Scientist: The target is acyl carrier protein from Alphaproteobacteria.

Target sequence: MTLEEKVFAAFQETFDLAEGTDRGTLVYREFPDWNSIGHMTLVAALETHFDAMLEANDILAMSSFQKAVEIMAKYDVH

Starting minibinder: MKRLPFKVIVVDNETGEEVKDKAAVVYNLPDGRIRVLVFLDDKDGDPVSVLKTTVERSTKSVVVKDQNGNSYTLYLEEQ

Modelled complex:
């Protein structure tokens, strides 16, 4: 599973995304239900999927799907 | 991961006052410990502080610093 696919799986779990969701629409406070509570749920899903503990500054910087993929690269351990 | 029903109270250690505008989630880890994640929100509901810690499930309170070094005490009660 690619990094992008793994990150998207966490987004799908968190926001119940339809297959074919335009990933460019996944932006904090712009996408439905991606508010503070949704963000917290997303972080828990990412930590579970990556078996990782995200640093606070990474959590705060994660403002879009593209940014999430960039951030999660350092947590993707093979 | 399994989300757990905890009551979380957050106290700002500098002011001694409870921080009421927060969101919190507690979930268990495979080894039996719990992970606590708290967002402290600004007046517009955007997170401005992240409190994150891993403790034993029986822990009643813990001191945590946010990403800026500000100190808080979390009081934890499993429901």
């Amino acid at each position: 599973m690619t990094l992008e696919e793994k990150v998207f799986a966490a987004f799908q779990e968190t926001f119940d995304l339809a297959e074919g969701t335009d990933r460019g629409t996944l932006v904090y406070r712009e996408f439905p239900d991606w508010n503070s509570i949704g963000h917290m749920t997303l972080v828990a899903a990412l930590e579970t999927h990556f078996d990782a503990m995200l640093e606070a500054n990474d959590i705060l910087a994660m403002s879009s799907f593209q940014k999430a993929v960039e951030i999660m690269a350092k947590y993707d351990v093979h | 991961m399994k989300r757990l029903p905890f009551k979380v109270i957050v106290v700002d250690n500098e002011t001694g006052e409870e921080v009421k505008d927060k969101a919190a989630v507690v979930y268990n880890l495979p080894d039996g410990r719990i992970r606590v994640l708290v967002f402290l929100d600004d007046k517009d509901g955007d997170p401005v502080s992240v409190l994150k810690t891993t403790v034993e499930r029986s822990t009643k309170s813990v001191v945590v610093k946010d990403q800026n070094g500000n100190s808080y005490t979390l009081y934890l009660e499993e429901q």

All structures and binding effects here are computed estimates, with no experimental test behind them.

What do L to M at position 37 and D to Q at position 46 do to the binder?

Colleague: Together they are expected to make little difference, so the start remains the incumbent, the best design so far. On strand 3, methionine keeps leucine's hydrophobic contacts with target M40 and V43. Loop residue Q46 loses the salt bridge to target R29 and only grazes target Y28.

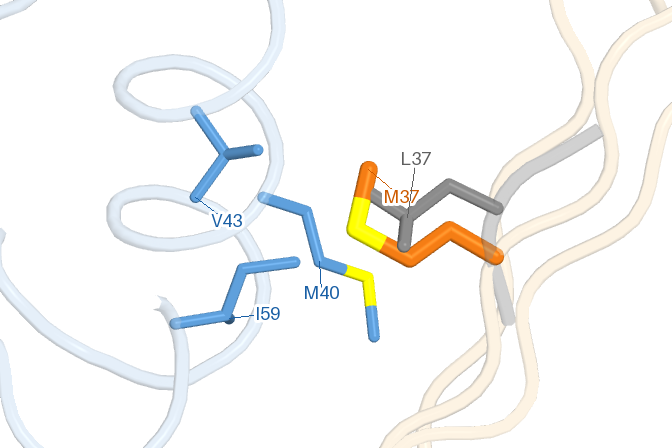
L to M at position 37, with the old side chain gray, the new one orange and target M40, V43 and I59 blue. Only one of the repeated predictions is pictured each time, with dashes for its possible hydrogen bonds; the text goes by what most predictions agree on, which may be fewer bonds.

Scientist: What about V to I at position 50?

Colleague: No real change is expected. Both branched side chains rest against target A56, I59 and L60 from strand 4, so the extra carbon seems to fit without adding anything.

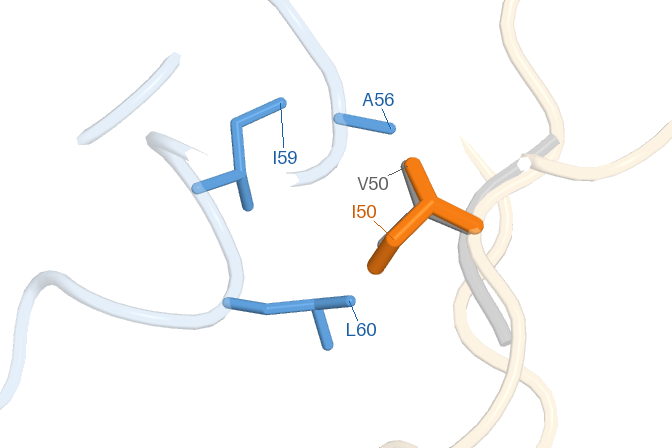
V to I at position 50, with target A56, I59 and L60.

Scientist: And L to K at position 37?

Colleague: That is expected to hurt. Leucine lies against target M40 and V43, a nonpolar patch that probably suits a charge poorly. The mutant cannot be placed reliably, so its contacts are unknown.

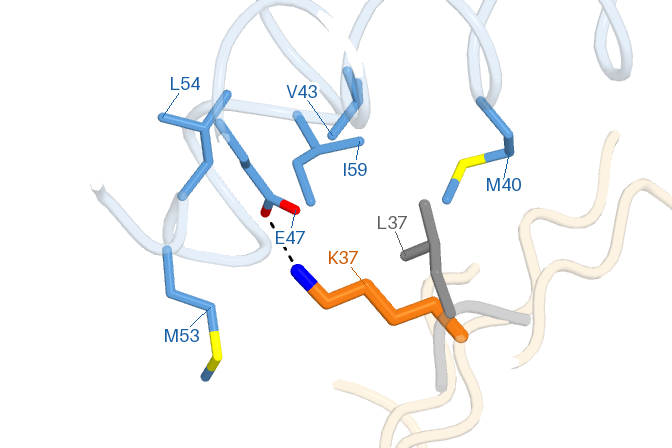
L to K at position 37, with target M40, V43, E47, M53, L54 and I59.

Scientist: R to M at position 35?

Colleague: It is expected to hurt binding. From strand 3, arginine forms a salt bridge with target E47, hydrogen-bonds to the backbone of target A52 and leans on target M53. Methionine cannot supply those polar interactions, a plausible cause, though the mutant's placement is uncertain.

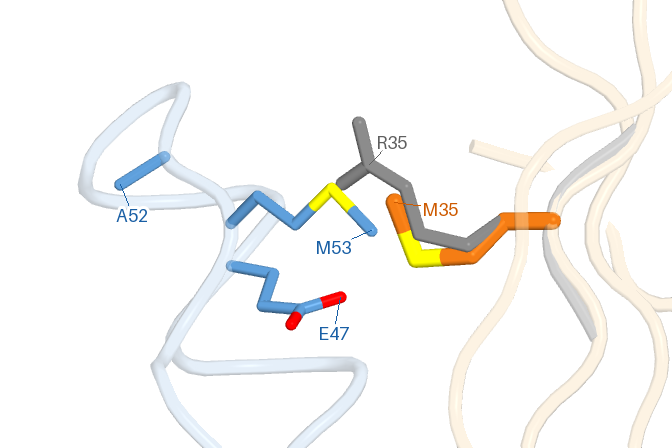
R to M at position 35, laid onto the earlier design's pose, with target E47, A52 and M53.

Scientist: How does D to T at position 41 fare?

Colleague: It is expected to help greatly, and this mutant becomes the incumbent. The aspartate, on strand 3, only brushes target S36, and threonine has no consistent target contact. Nearby, hydrogen bonds appear from the binder's G45 backbone to target S36 and from binder D46 to target Y28. The benefit may be indirect, with threonine favoring the strand and settling the following loop.

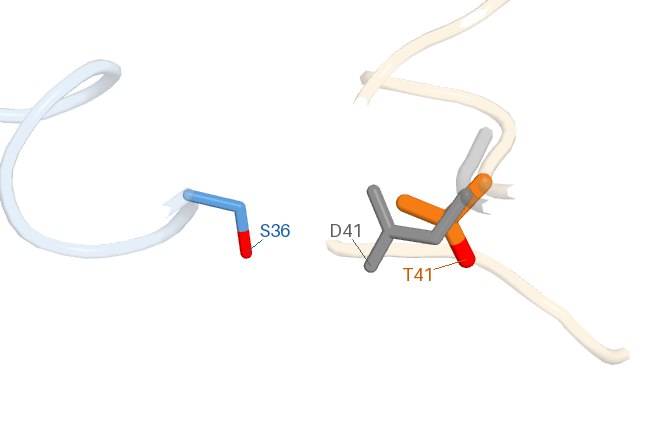
D to T at position 41, with target S36.

Scientist: A to M at position 24, with R to L at position 35?

Colleague: The pair is expected to hurt badly. Binder position 24, on strand 2, hardly reaches target M40 either way. L35 loses arginine's salt bridge and hydrogen bond and merely skims target E47 and M53. That is the likelier cause, although the mutations are not separated.

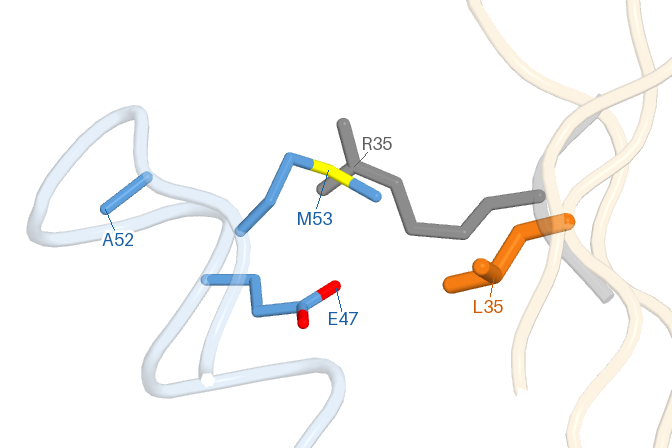
R to L at position 35, with target E47, A52 and M53.

Scientist: V to L at position 25, plus V to W at position 38?

Colleague: These are expected to hurt considerably. Binder position 25 still meets target M40 from strand 2, and position 38 on strand 3 still scarcely reaches it, while binder P47 loses target L60. The added bulk may disturb the sheet, but the contacts explain little.

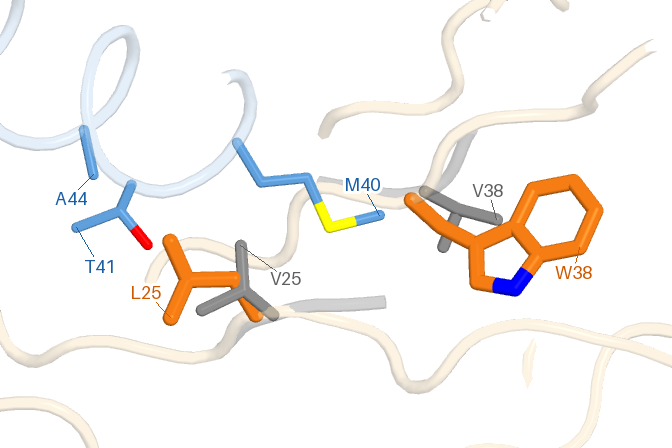
V to L at position 25 and V to W at position 38, with target M40, T41 and A44.

Scientist: What happens with Y to F at position 27?

Colleague: In this incumbent, it is expected to hurt a lot. The ring on strand 2 keeps target A44 and adds T41. Despite some new contacts elsewhere, binder R35 and D46 lose their hydrogen bonds to target A52 and Y28, and binder L37 leaves target V43. Removing the hydroxyl may shift how this particular design sits.

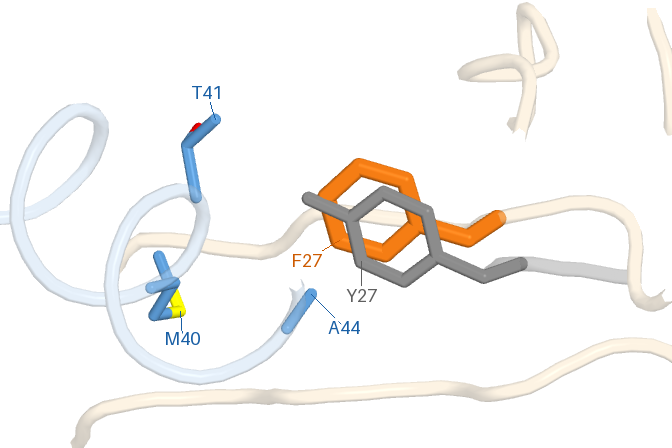
Y to F at position 27, with target M40, T41 and A44.

Scientist: D to I at position 46?

Colleague: This mutation is expected to hurt severely. Aspartate hydrogen-bonds to target Y28 and pairs with the charge of target R29, whereas isoleucine simply lies against R29. Binder R35, P47 and K52 also lose interactions. Since glutamine is tolerated in the earlier double mutant, polarity may matter more than charge.

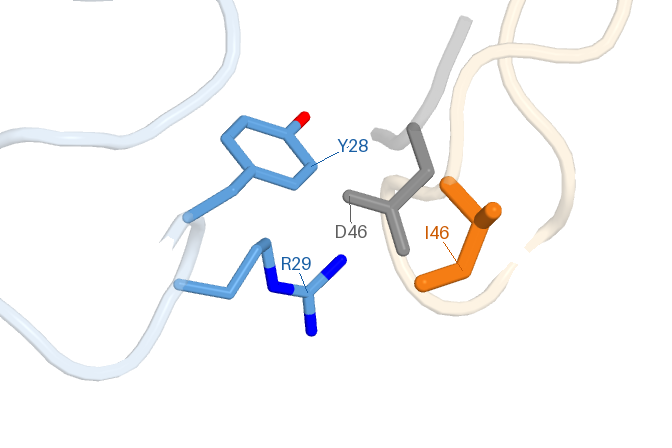
D to I at position 46, with target Y28 and R29.

Scientist: P to D at position 5, together with Y to F at position 27?

Colleague: The combination is expected to hurt greatly. Binder position 5, in a loop, has no stable target contact either way. F27 again touches target T41 and A44, and binder D46 again loses its hydrogen bond to target Y28, echoing the single mutant.

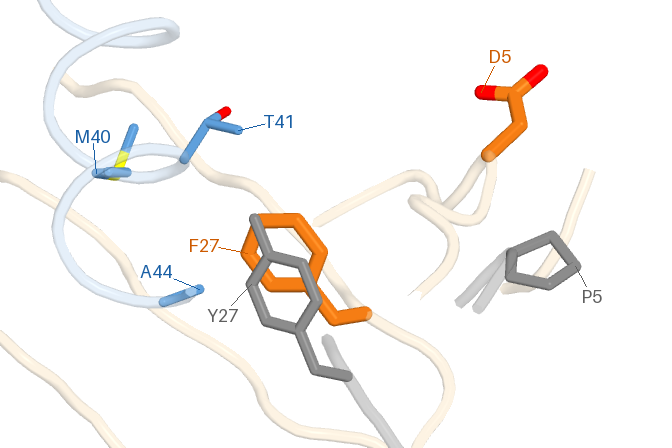
Y to F at position 27 and P to D at position 5, with target M40, T41 and A44.

Scientist: And R to K at position 35?

Colleague: Although the charge stays, it is expected to hurt sharply. Lysine keeps contact with target M53 but loses the salt bridge to target E47 and the hydrogen bond to target A52. Arginine's longer reach and broad guanidinium group probably fit this site better.

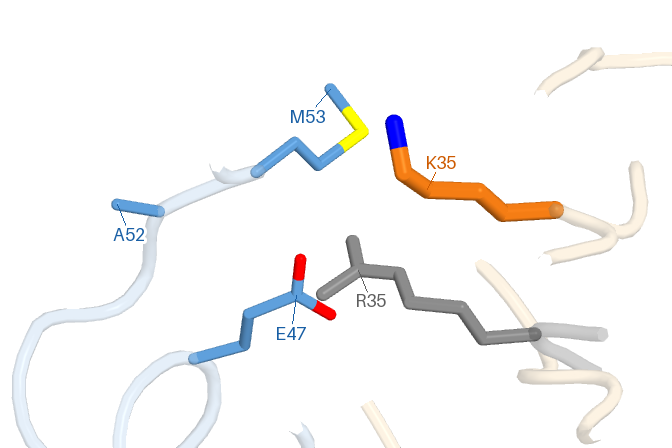
R to K at position 35, with target E47, A52 and M53.

Scientist: L to D at position 37, with V to L at position 38?

Colleague: Together they are expected to hurt substantially. Binder D37 loses target V43 and only grazes target M40, while position 38 stays marginal. A charge facing this nonpolar patch would fit the lysine result, though L38 may contribute.

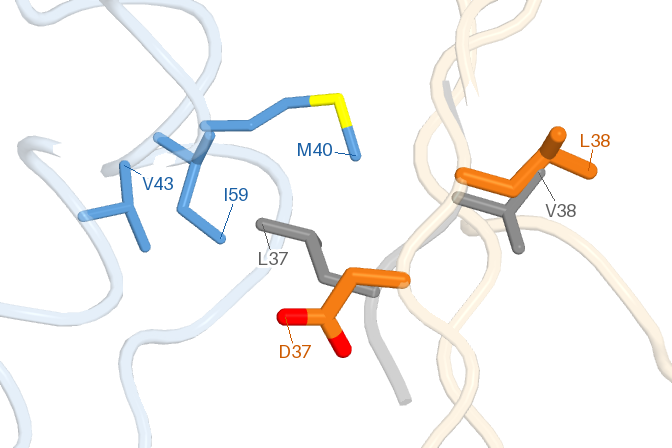
L to D at position 37 and V to L at position 38, with target M40, V43 and I59.

Scientist: P to V at position 47, with K to R at position 52?

Colleague: This pair is expected to help, and both mutations join T41 in the incumbent. In the loop, valine keeps proline's contact with target L60 and adds target S36. On strand 4, arginine trades lysine's partners, target E47 and I59, for target M53 through E55, hydrogen-bonding to the L54 backbone and forming a salt bridge with E55. Neither mutation can be credited alone.

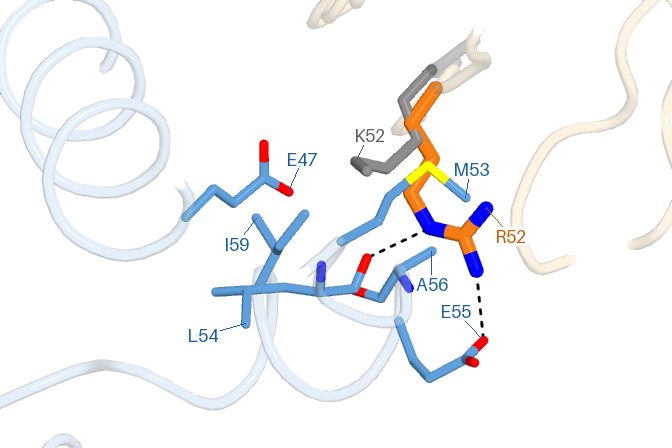
K to R at position 52, with target E47, M53, L54, E55, A56 and I59.

Scientist: What about F to G at position 39?

Colleague: It is expected to help a great deal, giving a new incumbent. Phenylalanine on strand 3 presses against target H39, M40 and I59, while glycine hardly meets M40. Some other hydrophobic contacts go too, but binder A23 now reaches target S36 and I37, and the binder's M1 backbone hydrogen-bonds to target E13. Perhaps the ring holds the sheet away from a better fit.

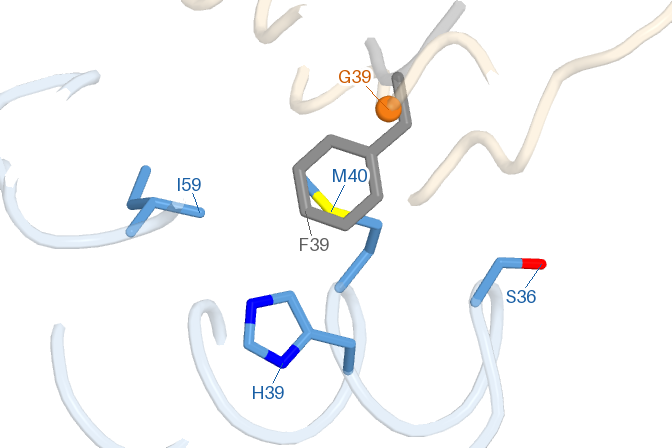
F to G at position 39, with target S36, H39, M40 and I59.

Scientist: Y to F at position 27, plus R to K at position 52?

Colleague: The expected effect is neutral, so the incumbent stays. F27 keeps target A44 but loses T48 and a hydrogen bond to E47. K52 touches target E55 and A56 without arginine's polar bonds. The contacts do not explain why phenylalanine is tolerated here and costly earlier.

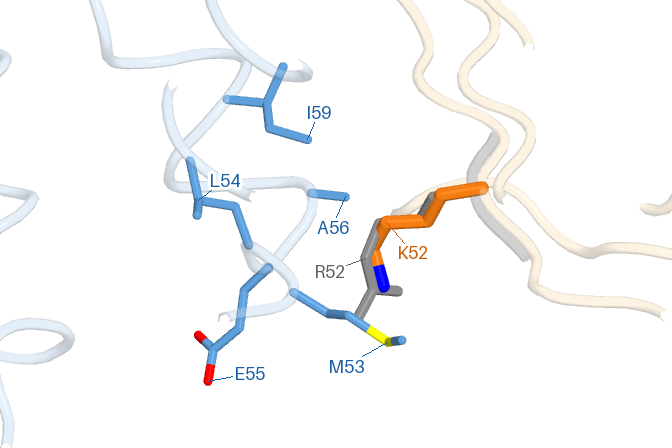
R to K at position 52, with target M53, L54, E55, A56 and I59.

Scientist: Y to M at position 27?

Colleague: That is expected to hurt heavily. Methionine retains target A44 but loses T48 and E47, and hydrogen bonds from binder M1, R35 and D46 disappear. Phenylalanine has the same direct losses in the previous mutant, so the rigid ring may help position the binder.

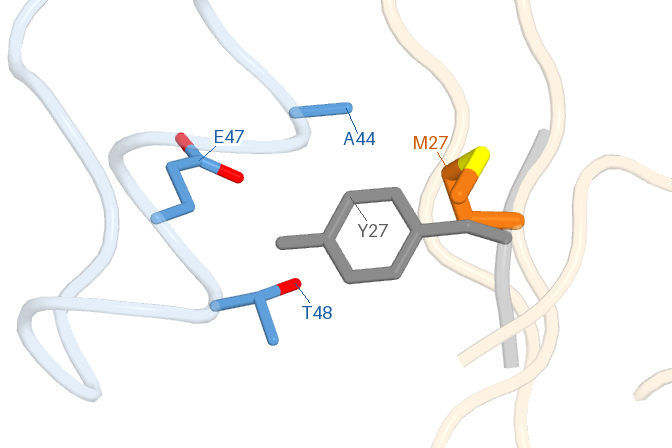
Y to M at position 27, with target A44, E47 and T48.

Scientist: R to W at position 52?

Colleague: Predicted binding is about level. Tryptophan keeps only target A56, while binder V25 and T54 pick up target T41 and M53, respectively. Either those compensate or arginine's polar bonds contribute little.

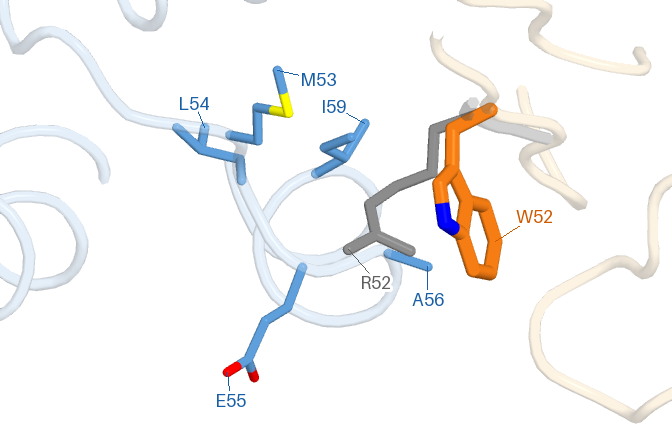
R to W at position 52, with target M53, L54, E55, A56 and I59.

Scientist: Q to E at position 67?

Colleague: It is expected neither to help nor to hurt. These similarly shaped side chains both reach target L60 from a loop, and the added charge seems unimportant.

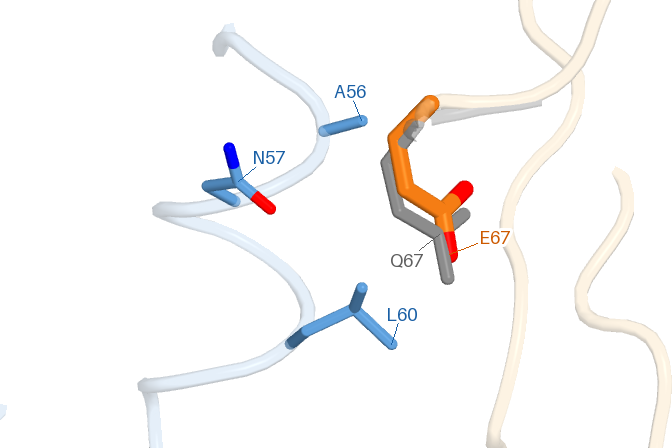
Q to E at position 67, with target A56, N57 and L60.

Scientist: And R to K at position 52 by itself?

Colleague: Little change is expected, and the incumbent stands. Lysine lies along target L54, E55 and A56 without arginine's hydrogen bond or salt bridge. This hints that binder V47 matters more in the earlier paired gain, but the background differs and valine is never isolated.

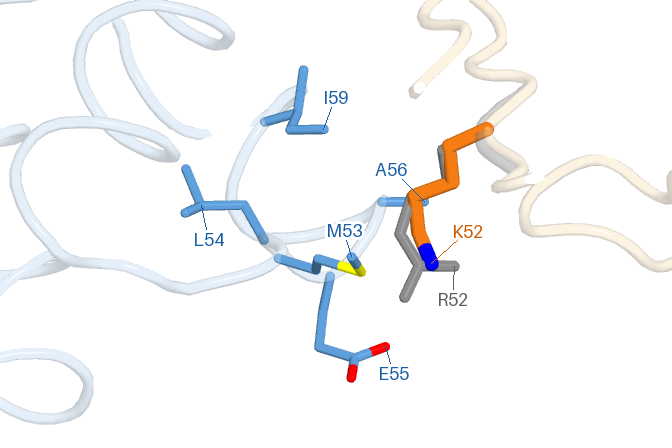
R to K at position 52, with target M53, L54, E55, A56 and I59.

Scientist: Which design is best overall?

Colleague: The one combining F to G at position 39, D to T at position 41, P to V at position 47 and K to R at position 52. It is predicted to bind far better than the start, with a confidently modeled interface.

Its sequence is: MKRLPFKVIVVDNETGEEVKDKAAVVYNLPDGRIRVLVGLTDKDGDVVSVLRTTVERSTKSVVVKDQNGNSYTLYLEEQ

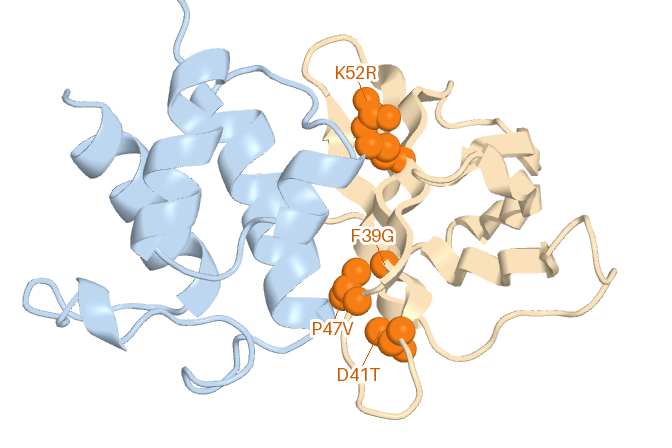
The final complex, with the target pale blue, the binder pale orange and side chains that differ from the start as orange spheres.

Scientist: So what does this target want from a binder?

Colleague: The predictions favor a hydrophobic sheet face bordered by polar contacts. Binder V25, L37 and V50 cover target M40, V43 and the patch of A56, I59 and L60, respectively. Around them, the preferred residues are arginine at 35 for target E47 and the A52 backbone, tyrosine at 27 for target A44, E47 and T48, and a polar residue such as aspartate at 46 for target Y28 and R29.

The largest predicted gains come from glycine at 39 and threonine at 41, which themselves have little contact with the target. Valine at 47 with arginine at 52 is also favored, though binder positions 50, 52 and 67 tolerate some variation. The predictions argue against a charge at 37, replacing R35 even with lysine, isoleucine at 46 and enlarging 25 and 38 together. At 27, they disfavor methionine and accept phenylalanine only in one of the settings tried.